The starting design was a 90-residue helical minibinder against a DUF2787 domain-containing protein from Shewanella.

Target sequence: MKIHRETILPLPEPFYELLERQLGALNHPDLNSVTFNYRDPDYSYESGGYHPVEINLYRQDDCWYLNYFTDFAYCGGPFPELEKEMEVLFQEKQVYNSFFGRCYLEHADSQVRLLLENFCNYVEMEVYQVQVSAD

Starting binder sequence: RRRDRRRDRDFDDDFDDIDELIRRFRRRIRRMLRDHPDRDWIRSFIELAANVFEDNEELRREFLEVMYDVFSEAGREDLVEAALEIFGNN

The binder rested mainly on its third helix. Its F45, L48, A49, V52 and F53 gathered around target F100, while W41 lay against target M86, Q111, L114 and L115. From helix 2, binder F25, R28 and I29 covered the target's F99.

All structures and outcomes here were computed, with binding predicted from a model's scoring of the interface and never measured. Each design was made from, and compared with, the best one so far, called the incumbent.

## Design 1: F25W and L48N

Binder F25 touched target F99, and L48 nestled among target N97, F100, C103, H107 and A108. Replacing both was predicted to diminish binding. The binder shifted, with W25 hydrogen bonding to the F99 backbone and N48 to target Q111. N48 kept A108 but left F100, so lost nonpolar contact may have outweighed the new bonds, though neither replacement was tested alone.

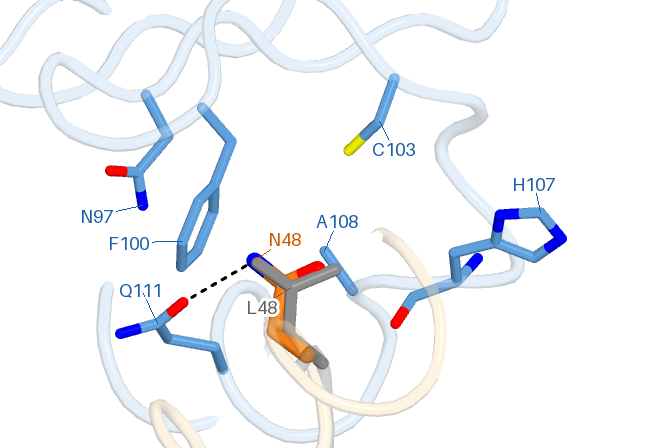
L48N beside target N97, F100, H107 and Q111, with the old side chain gray, the new one orange and target residues blue. Each close-up shows one of several predicted models, with close polar atoms joined by dashes; only those that persist from model to model count as bonds in the text.

## Design 2: F45M and F53Y

In helix 3, F45 lay against target F99 and F100, and F53 against F100. This design was far inferior by the score. M45 still reached both rings and added target N97 and Q111, while Y53 stayed on F100. Binder S44 and L48 lost some contacts. The aromatic cluster may have suffered from losing a ring, gaining a hydroxyl, or both.

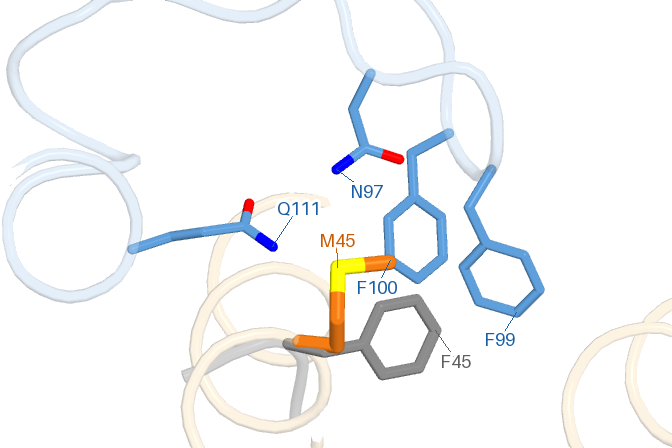
F45M with target N97, F99, F100 and Q111.

## Design 3: F45N

Binder F45, the partner of target F99 and F100, was now replaced alone. Asparagine was predicted to impair binding severely. In a shifted pose, N45 hydrogen bonded to target N97 and Q111 and touched F99, but no longer F100. Polar bonds were apparently a poor substitute for a large hydrophobic ring here.

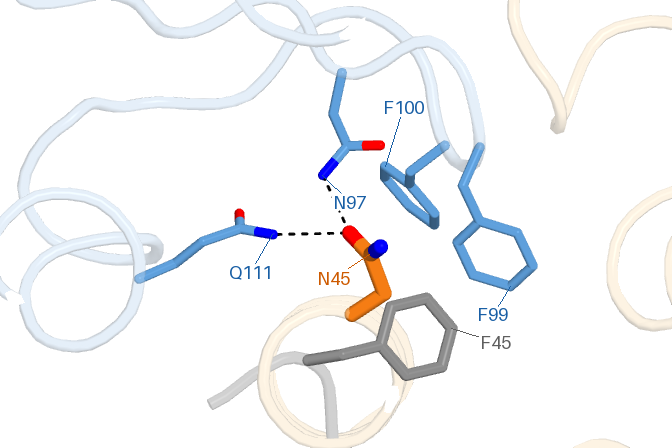
F45N amid target N97, F99, F100 and Q111.

## Design 4: R28Y

On helix 2, R28 leaned on target F99 and hydrogen bonded to the backbone of target S98. Tyrosine was predicted to boost binding, and this design became the incumbent. Y28 kept F99 and hydrogen bonded to target E85, which binder H36 released. Its ring and hydroxyl plausibly suited a spot between an aromatic and an acidic residue, even though binder I29 and F45 lost touch with F99.

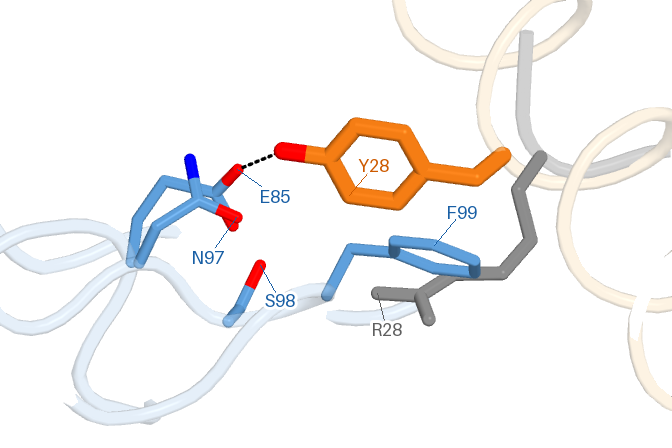
R28Y near target E85, N97, S98 and F99.

## Design 5: F25L and E54R

Binder F25 rested on target F99, whereas loop residue E54 had no lasting partner. Predicted binding hardly moved, and the incumbent stayed. L25 still met F99 and R54 only grazed target H107, suggesting that a smaller hydrophobic side chain could serve at position 25.

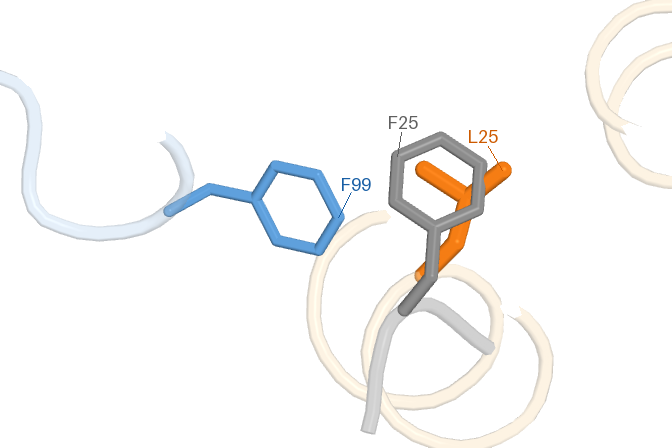
F25L next to target F99.

## Design 6: S44L

The small S44 of helix 3 sat against target S110 and Q111. Leucine there was predicted to diminish binding sharply. L44 touched the same residues, but binder E47 lost its hydrogen bond to S110, and L48 came away from target N97 and C103. In this pose, the extra bulk probably kept the helix from settling.

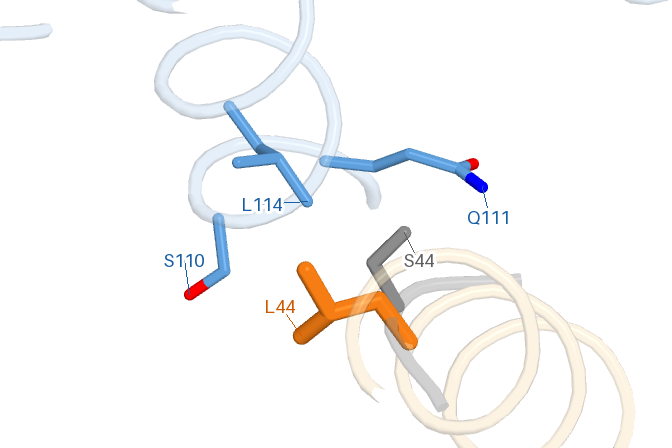
S44L facing target S110, Q111 and L114.

## Design 7: S44F and L48P

Both replacements fell in helix 3, where S44 met target S110 and Q111 and L48 occupied the patch around target F100 and A108. By the score, the result was greatly inferior. The binder could not be placed reliably, so its contacts were unknown. Proline may have disrupted the helix, and phenylalanine may have crowded the interface.

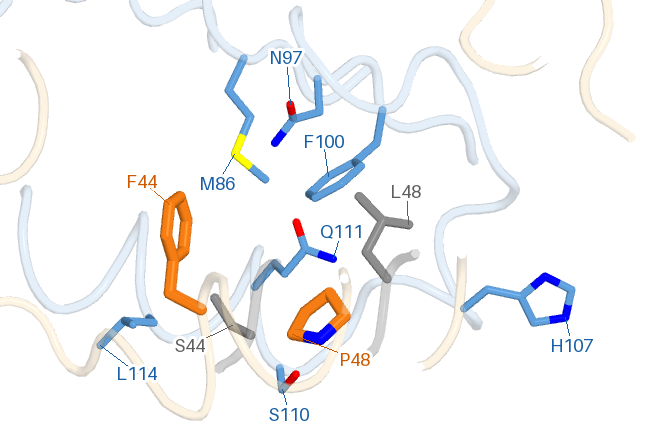
L48P and S44F, with target residues including F100, H107, S110 and Q111.

## Design 8: W41L and L48M

Binder W41 covered target Q111, L114 and L115, and L48 still sat in the F100 patch. The design was about level with the incumbent by the score and was not kept. L41 only brushed target L114 and N118, while M48 met F100, A108 and Q111. The binder moved, bringing its F11 onto target G101, R102 and C103, which perhaps offset the lost tryptophan contacts.

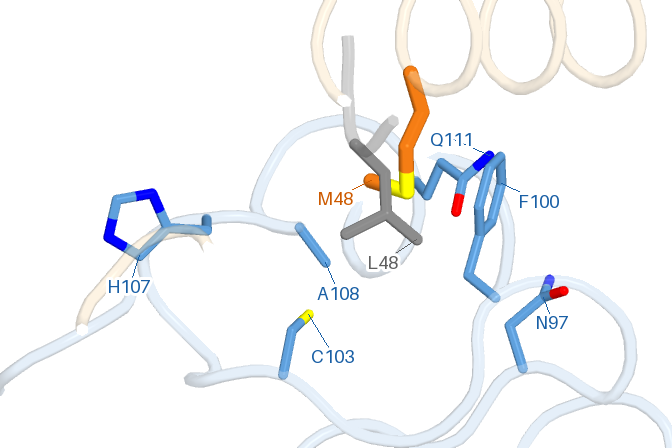
L48M among target N97, F100, C103, H107, A108 and Q111.

## Design 9: R7I and P37R

Neither R7 in helix 1 nor P37 in the loop before helix 3 had a consistent contact with the target. Together, the replacements were predicted to improve binding, and both were carried forward. I7 lay against target R102 and C103, while R37 formed salt bridges with target D71 and E85 and a hydrogen bond with H51.

The pose changed too: binder R31 reached target C75, and S44 and E47 gave up earlier contacts around target S110. A new nonpolar contact and a positive charge facing acidic residues could each have helped, but their shares were not separated.

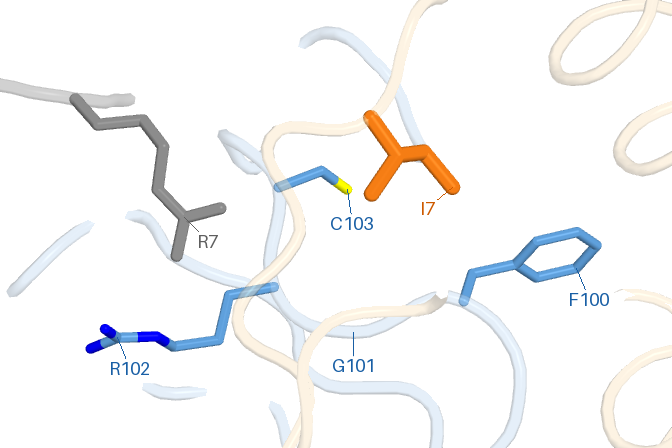
R7I near target F100, G101, R102 and C103, with the old binder overlaid on the new pose.

## Design 10: W41L and L48R

In the new incumbent, W41 touched target M86, Q111, L114 and L115, but L48 retained only F100. This pair proved superior by the score and became the next incumbent. R48 lay along target F100 and Q111 and hydrogen bonded to Q111. L41 made only glancing contacts, and binder D38 reached target N118.

Arginine's long stem and polar tip may have let it both cover F100 and bond to Q111, whereas N48 had made the bond but left the ring. Still, R48 could not take sole credit, since the earlier W41L design had a different background.

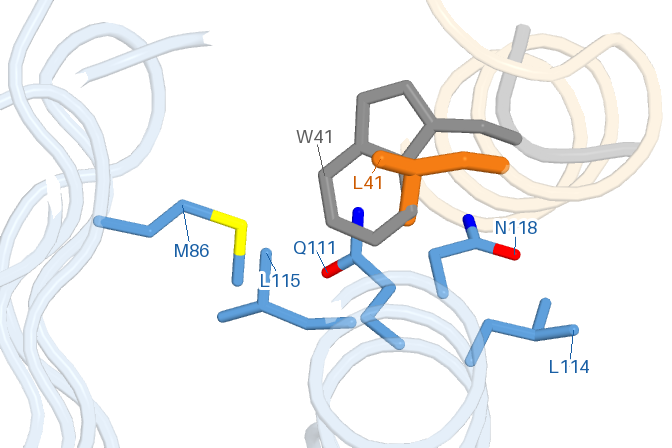
W41L opposite target M86, Q111, L114, L115 and N118.

## Design 11: L21Y

L21 on helix 2 was in contact with target F99. Tyrosine left predicted binding essentially unchanged and was not adopted. Y21 merely skimmed F99, so the larger ring seemed to find nothing more to hold.

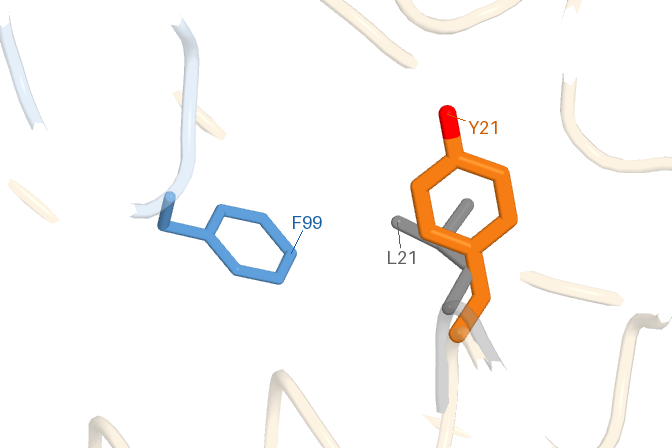
L21Y beside target F99.

## Design 12: D38S

The binder's loop residue D38 rested against target N118. Serine was neither superior nor inferior by the score, and the incumbent stood. S38 hydrogen bonded to N118, probably trading one modest interaction for another.

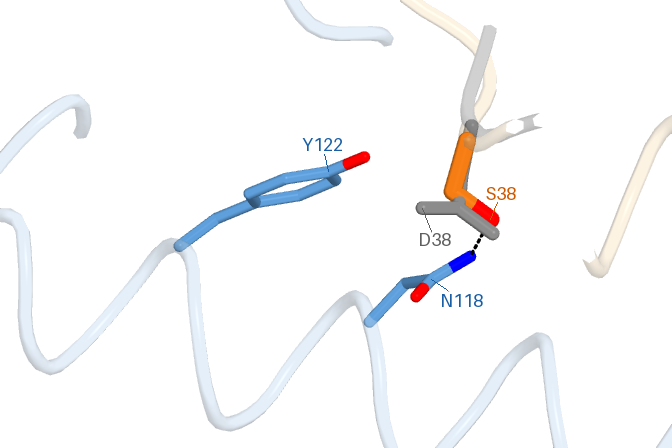
D38S with target N118 and Y122.

## Design 13: R3E and A49V

R3 in helix 1 had no regular target partner, while A49 in helix 3 touched target F100. No real change in binding was predicted, so neither replacement was kept. E3 remained unengaged and V49 stayed on F100, which suggested room for a slightly larger side chain but no reward for it.

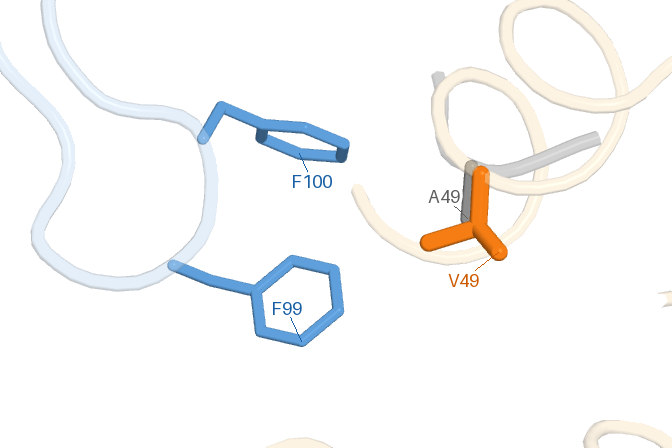
A49V by target F99 and F100.

## Design 14: R3E

The charge reversal at binder R3, which had no stable target contact, was next made alone. It scored much like the incumbent, which remained in place. E3 found no partner either, so charge at this position appeared to matter little.

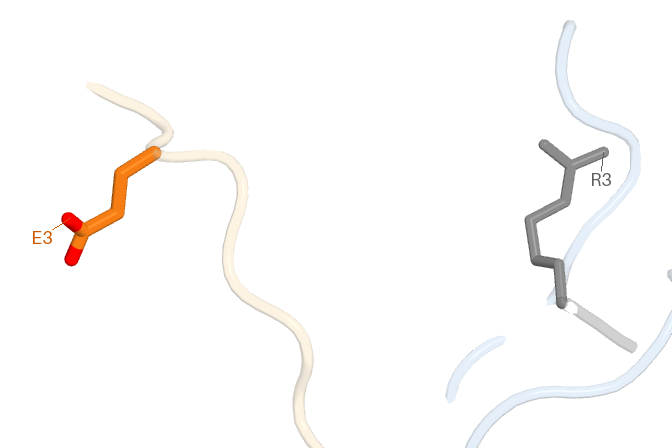
R3E, with the old binder overlaid on the new pose and no target residue near enough to draw.

## Design 15: R3E and S44L

This design paired the replacement of the unengaged R3 with that of S44, which by now hydrogen bonded to target S110. It was predicted neither to improve nor to impair binding and was set aside. E3 stayed free, while L44 lay against target S110, Q111 and L114. As R3E alone had been neutral, the contrast with design 6 probably arose because the intervening replacements and altered pose had made room for leucine.

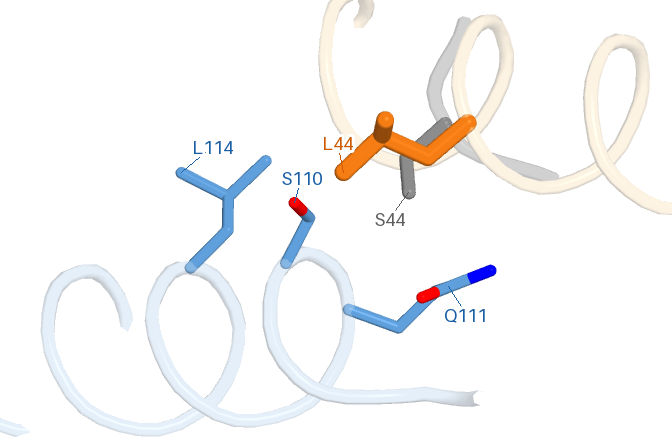
S44L alongside target S110, Q111 and L114.

## Design 16: D16P and L21A

Binder D16 sat in a loop without a persistent target contact, and L21 touched target F99. The score was about the same, leaving the incumbent unchanged. P16 gained no partner, and A21 scarcely reached F99. Binder R24 lost its hydrogen bond to the F99 backbone while F63 gained contact with that residue, possibly an even exchange.

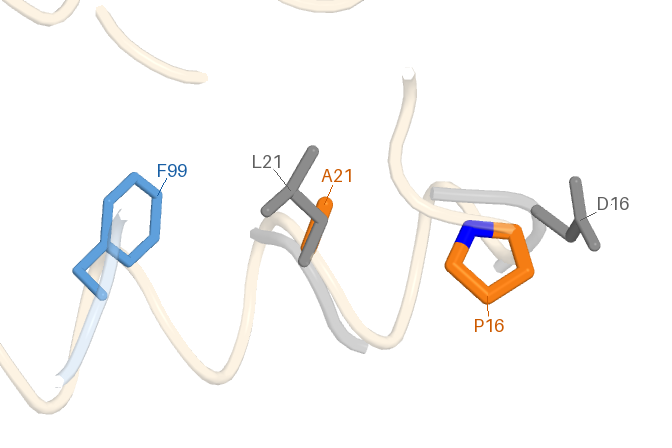
L21A and D16P, shown with target F99.

## Design 17: F15Y

F15, in the same binder loop, had no sustained contact with the target. Predicted binding held steady with tyrosine, and the replacement was dropped. Y15 was likewise unengaged, so its hydroxyl presumably had nothing to add.

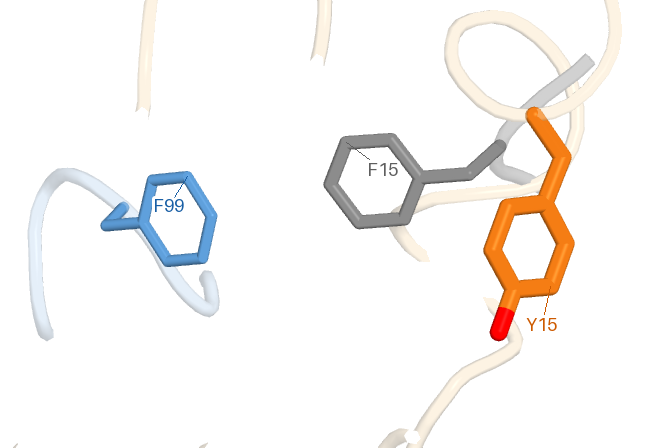
F15Y and target F99.

## The final design

The best design overall was design 10, carrying R7I, R28Y, P37R, W41L and L48R. It was far superior to the start by the score, and its interface was modelled with confidence.

Final binder sequence: RRRDRRIDRDFDDDFDDIDELIRRFRRYIRRMLRDHRDRDLIRSFIERAANVFEDNEELRREFLEVMYDVFSEAGREDLVEAALEIFGNN

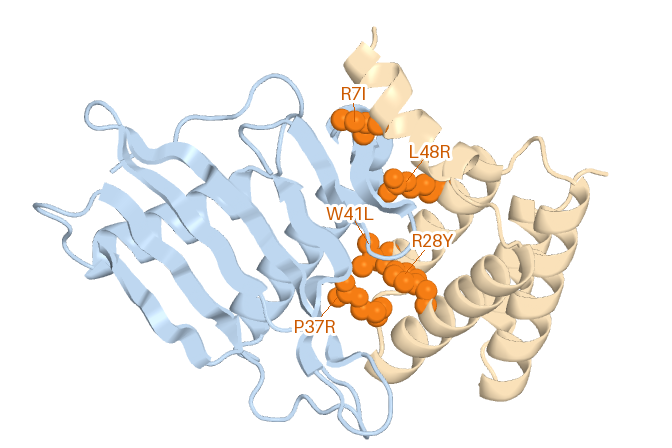
The whole final complex, with the target pale blue, the binder pale orange and side chains that differ from the start as orange spheres.

## What the predictions favored

The predictions favored a hydrophobic cradle for target F99 and F100. Binder L21, F25 and Y28 met F99, the side chains of R48, A49 and V52 met F100, and F45 spanned both. Phenylalanine was the preferred residue at 45, whereas positions 21, 25 and 49 tolerated other nonpolar side chains. At the rim, favored designs combined a nonpolar surface with a polar tip, as in Y28 bonding to target E85 and N97, and R48 to Q111.

They also reached beyond this core. Hydrophobic I7 met target Q94, R102, C103 and Y104, positive R37 paired with target D71 and E85, and R31 also paired with E85. Binder R34 and D35 hydrogen bonded to target Y43. Tryptophan at 41 was dispensable.

The predictions argued against a small polar residue at 45 and against bulk at 44 when helix 3 sat tightly on target S110 and Q111. Asparagine or proline at 48, and F45M with F53Y, were also disfavored, although that evidence came only from paired replacements.